# Mutating a minibinder against a gamma-butyrobetaine hydroxylase-like domain

The target is a gamma-butyrobetaine hydroxylase-like N-terminal domain-containing protein from Betaproteobacteria.

Target sequence: MPNDFAPAEIRQLPASGALEIKWNDGLVSHLKDAELRRACRCTTCRQLTDKMLPIPCPEAISILSIVPVGSYAIQISFNDGHDRGIFPWEYLRQLGGGK

Starting binder: DKEERKRILEYLIAKLREYLRREDISAEELRKFVRFIGSGEAAVYAKGNNIFIVIYLPDGSKSFKFFKSKNAALIYLIKRLERALKEL

Structure prediction before any mutation:
Amino acid sequence: MPNDFAPAEIRQLPASGALEIKWNDGLVSHLKDAELRRACRCTTCRQLTDKMLPIPCPEAISILSIVPVGSYAIQISFNDGHDRGIFPWEYLRQLGGGK
Amino acid sequence: DKEERKRILEYLIAKLREYLRREDISAEELRKFVRFIGSGEAAVYAKGNNIFIVIYLPDGSKSFKFFKSKNAALIYLIKRLERALKEL
Repeated sequence: MPNDFAPAEIRQLPASGALEIKWNDGLVSHLKDAELRRACRCTTCRQLTDKMLPIPCPEAISILSIVPVGSYAIQISFNDGHDRGIFPWEYLRQLGGGK
Repeated sequence: DKEERKRILEYLIAKLREYLRREDISAEELRKFVRFIGSGEAAVYAKGNNIFIVIYLPDGSKSFKFFKSKNAALIYLIKRLERALKEL
């Protein structure tokens, strides 16, 4: 349904270090790999944020893989070994909407 | 060997149309067909009616197609194979 903000296609663009998400309502979001890494909300990253500590983001951060989680999210693995970040469609849409 | 590739593509298209009618293709079976579309390795993830297809593109990028039903994924694959047949 259009109000669910589900992707029709996600492109991983290694040359620019970004994901391009074409949503089912026709909107296109462009999210840098580093933006996604800093936006991780796994338990470890939330604990860092709660302590006002920076989330690690190496300069050469890149996405290694994307795996669906149910019908509502993707799990993203990064080349720094961080692989527990789950990104719901709603959150991905919010990240791309104001940038 | 254009003639052999033509026969393979025609067979695969016919097989996918059969699965489209039956609505019972497994993720393993679907994975076999995806391997004939791209220029490299492909992966298929399925949970319920949600299908996620990864296609490796010649420029090093990856395209992740999300389908809310097996029928949508099958129609996509049929169209890709028909394009490949036309371009022989």

All structures and binding outcomes here are predictions, and none has been checked by experiment.

## The binder's second strand

The first mutant, F52Q, scores level with the starting design and is set aside. With either an aromatic ring or a polar amide on this strand, the binder has no reliable placement on the target.

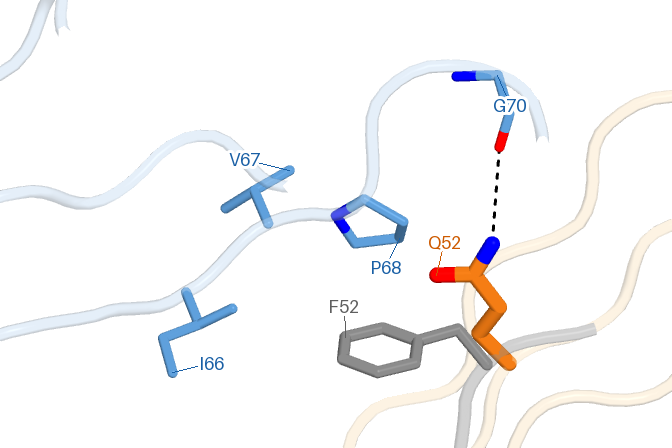
F52Q near target I66, V67, P68 and G70, with the old side chain gray, the new one orange and target residues blue. The close-ups each come from a single predicted structure, whose polar contacts are dashed; the description keeps to bonds found in a majority of the models.

L57H with A72E is more likely to bind, by the model, and becomes the best design so far. A defined complex appears, with H57 against target R11, while E72 on the third helix makes no lasting contact. Either mutation could be responsible.

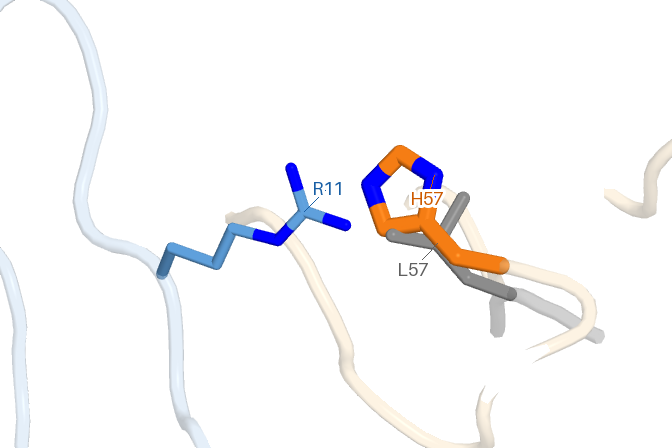
L57H beside target R11.

## The third strand and its neighbors

H57L with F64L scores below the best design so far. The binder again has no settled position. F64 had shared a backbone hydrogen bond with target I10 and rested on target I10 and I66. Leucine may cover that hydrophobic patch less well, though the two mutations are not separated here.

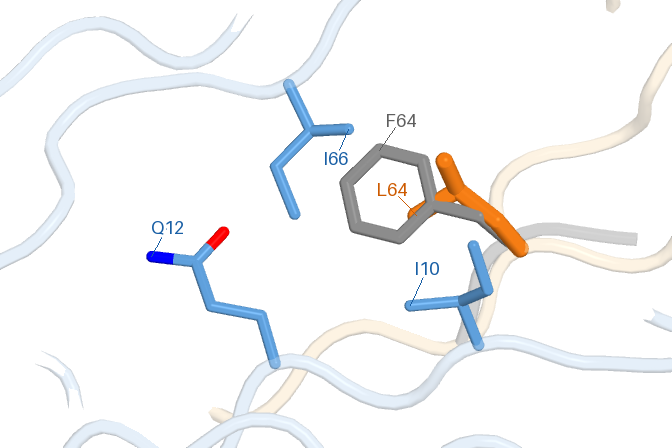
F64L with target I10, Q12 and I66.

K65E also scores below the best design so far. A salt bridge to target E9 gives way to neighboring negative charges, which probably repel. Binder D59 loses its salt bridge to target R11 as well.

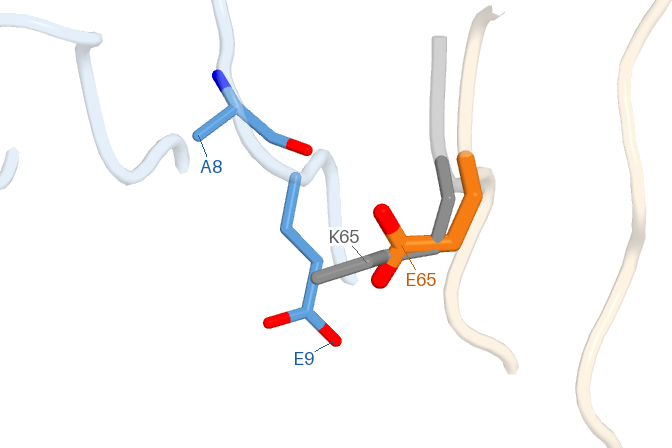
K65E next to target A8 and E9.

Together, F52M, K62I and Y76F score above the best design so far and are carried forward. M52 lies on target P68 as phenylalanine did. I62 keeps the backbone hydrogen bond to target Q12 and adds packing against it, plausibly helped by a branched side chain suited to strands. F76 stays off the interface. Binder Y45 now reaches target P68, while binder S61 leaves target L13. The credit belongs to the group.

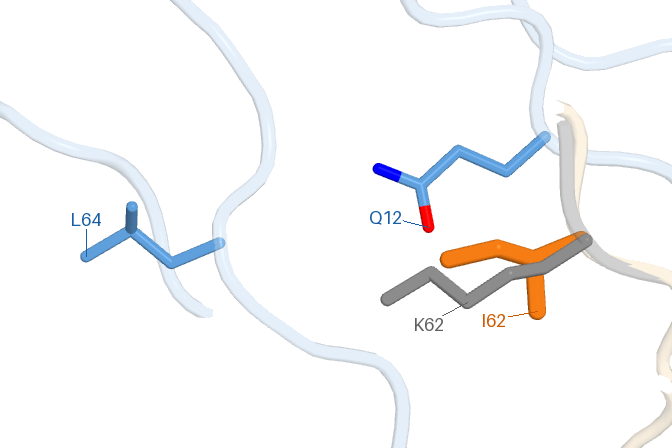
K62I with target Q12 and L64.

The model finds I62T with F64W less likely to bind. Both backbone hydrogen bonds survive, but the smaller, polar T62 stops packing on target Q12. W64 reaches that residue while staying on target I10 and I66. The lost isoleucine contact or the indole's bulk could account for the drop.

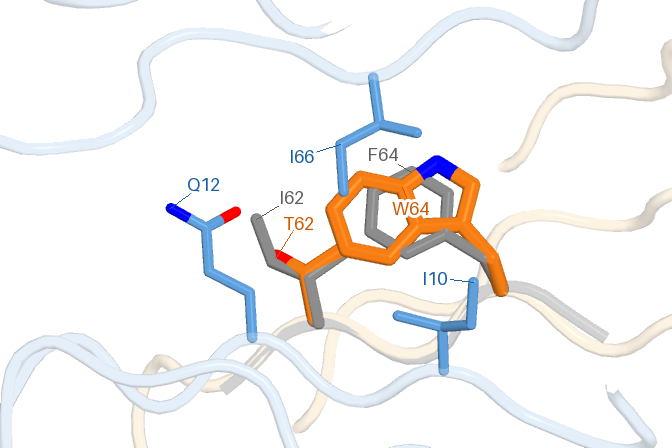
F64W and I62T with target I10, Q12 and I66.

M52L with S61R scores below the best design so far. R61 trades serine's hydrogen bond to target R11 for a salt bridge to target E9, and L52 touches target S71 instead of P68. The binder slides: its I62 backbone now pairs with target I10 rather than Q12, its F64 pairs with target A8, and its H57 leaves target R11. The new salt bridge apparently does not make up for the altered strand register.

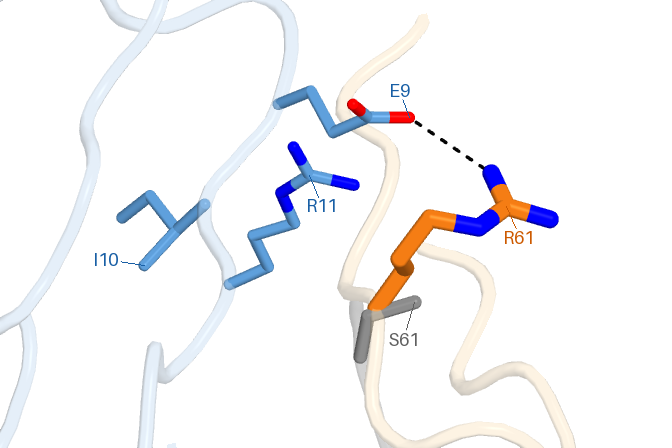
S61R with target E9, I10 and R11, the old binder overlaid on the new pose.

S63V, K65M and F66L together fall far below the best design so far. V63 cannot hydrogen-bond to target E9 as serine did, and uncharged M65 only grazes it. L66 retains target I10 and W89 but loses packing on target P7 and A8 and the backbone bond to A8. Binder H57 also leaves target R11. Several losses coincide, so no single mutation can be blamed.

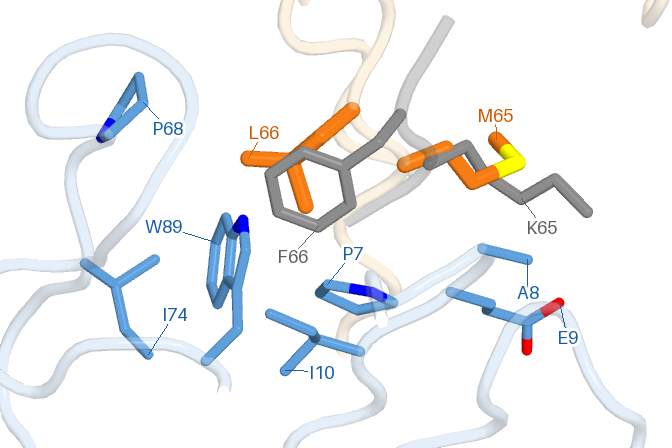
F66L and K65M among target P7, A8, E9, I10 and W89.

Y45L with F66N is much less likely to bind, by the model. No dependable complex remains. The mutant removes the first-strand ring that lay on target P68 and the ring nestled among target P7, A8, I10 and W89. Small, polar asparagine seems a poor match for that largely nonpolar pocket.

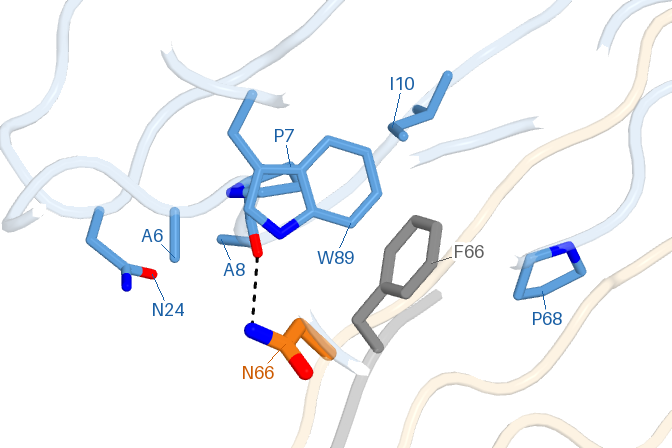
F66N near target P7, A8, I10 and W89.

## Contacts around target R11 and I10

H57L alone scores above the best design so far and is kept. Leucine packs on target R11 just as histidine did, and binder S63 loses some packing on target E9, so the contacts do not explain the gain. The result does suggest that F64L was the costly half of the earlier pair.

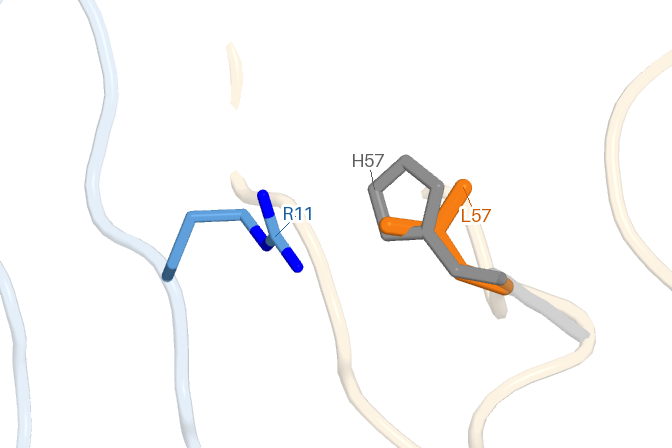
H57L against target R11.

D1S with F64Y is more likely to bind, by the model, and becomes the new best design so far. Y64 preserves phenylalanine's backbone bond and its packing on target I10 and I66, and adds a hydrogen bond to target Q12. Binder N50 also comes against target S71. Since position 1 makes no lasting contact, the tyrosine hydroxyl is the likelier contributor, though it is not tested alone.

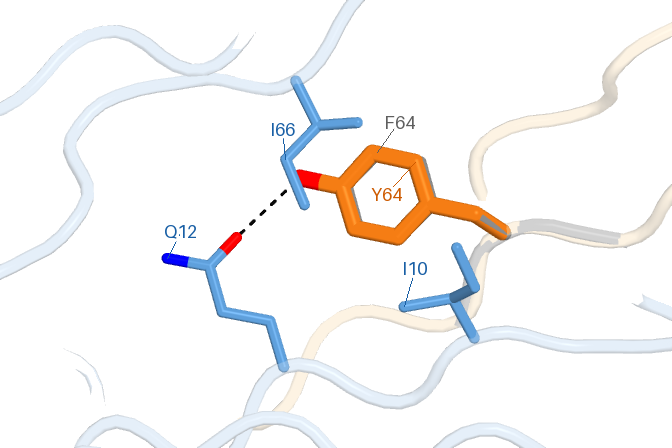
F64Y with target I10, Q12 and I66.

K65Y with F66M scores below the best design so far. K65, which at this stage only packs on target E9, becomes a tyrosine that also hydrogen-bonds to it, and binder S63 regains packing there. But M66 touches only target P7 and I10, losing W89, A8 and the backbone bond. A flexible chain may fill this pocket less well than a flat ring.

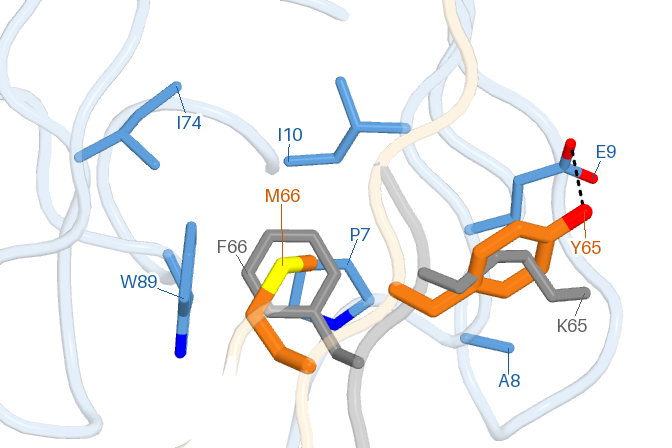
F66M and K65Y with target P7, A8, E9, I10 and W89.

## The surface around target P68

The mutant combining E4R, K47V, N50D and L88Q scores above the best design so far and replaces it. On the first strand, K47 had no stable contact, whereas V47 packs on target P68 and G70. D50 only brushes target S71, where asparagine had packed, and positions 4 and 88 stay out of contact. Valine's small nonpolar surface is a plausible source of the gain, but its effect is not isolated.

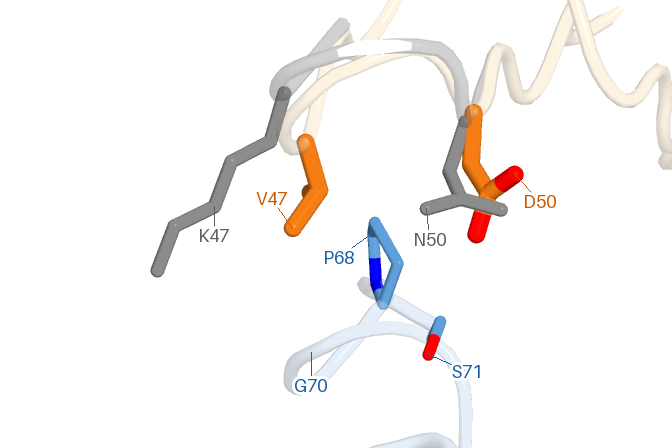
K47V and N50D near target P68, G70 and S71.

A14R with Y45Q scores far below the best design so far. Position 14, on the first helix, has no lasting target contact either way. Y45 by now covers target V67 and P68, while Q45 reaches only P68. Losing the ring over this hydrophobic surface probably matters, although arginine could also disturb the binder's own fold.

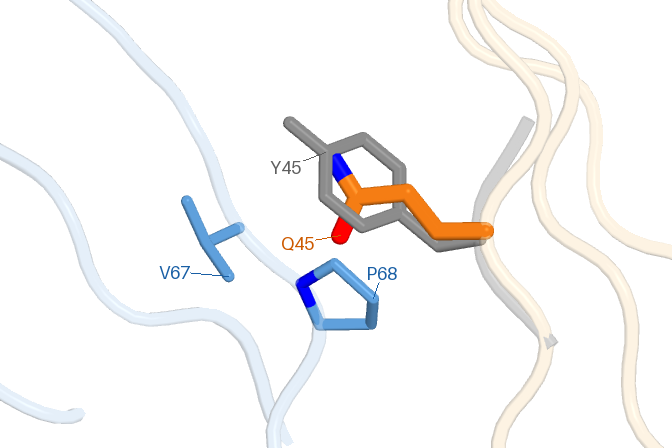
Y45Q beside target V67 and P68.

## The end of the third strand and the adjoining helix

K65A is less likely to bind, by the model. In the best design so far, K65 again forms a salt bridge with target E9, and alanine is too short to do more than skim target A8 and E9. Binder V47 also slips off target P68. As with K65E, the result points to a preference for positive charge here.

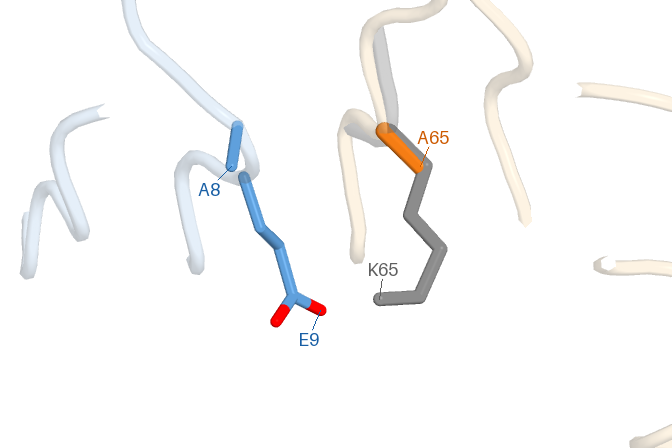
K65A near target A8 and E9.

K79R leaves the score essentially unchanged and is not kept. The swap preserves charge on the third helix, where neither side chain engages the target.

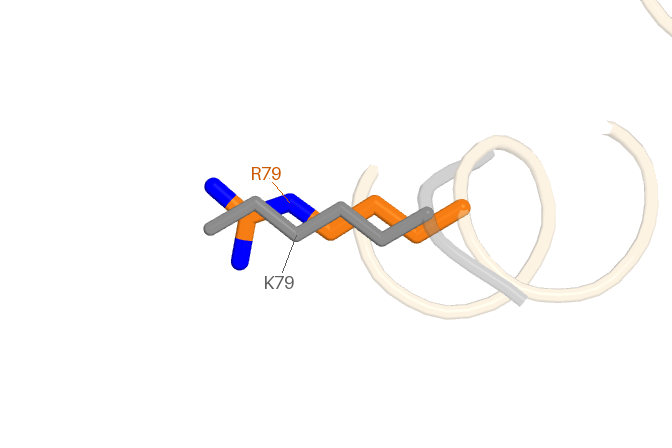
K79R, with no target residue close enough to be drawn.

L57H with F66P lands far below the best design so far. H57 still packs on target R11, though leucine has already proved preferable there. P66 keeps target P7 and W89 but loses I10 and A8. Proline has no backbone NH, which probably explains the missing hydrogen bond to target A8. Binder V47 leaves target P68 and G70, while binder S63 gains packing on target E9.

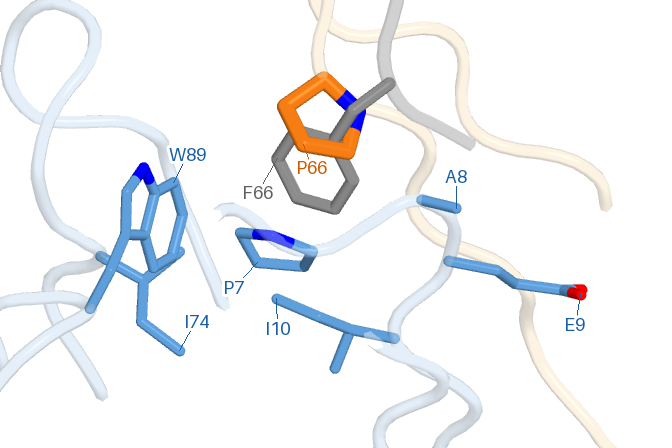
F66P among target P7, A8, I10 and W89.

## What this target wants from a binder

The overall best is the mutant that added E4R, K47V, N50D and L88Q. It also carries D1S, F52M, K62I, F64Y, A72E and Y76F, with L57 restored. It scores far above the start and has a confidently predicted interface.

Final binder: SKERRKRILEYLIAKLREYLRREDISAEELRKFVRFIGSGEAAVYAVGNDIMIVIYLPDGSISYKFFKSKNEALIFLIKRLERALKEQ

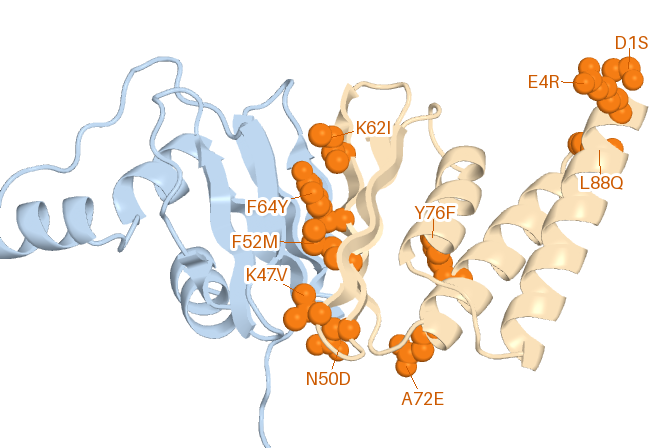
The final complex, with the target pale blue, the binder pale orange and side chains that differ from the start as orange spheres.

The predictions favor a binder strand paired edge to edge with the target's, joining the backbones of binder I62, Y64 and F66 to target Q12, I10 and A8, respectively. These positions suit a branched hydrophobic residue at 62, an aromatic ring with a hydroxyl for target Q12 at 64, and phenylalanine at 66 for the pocket lined by target P7, I10 and W89.

On the strand's other face, they favor complementary charges and small hydrogen-bonding side chains: binder K65 and S63 for target E9, and binder D59 and S61 for target R11, with binder L57 packed alongside. Target V67, P68 and G70 suit a largely nonpolar cover from binder Y45, V47 and M52.

The predictions argue against an acidic or very short side chain at binder position 65. Every mutant that gives up the ring at 45, 64 or 66 also scores lower, as does the one that shifts the strand register, although each of these carries more than one mutation.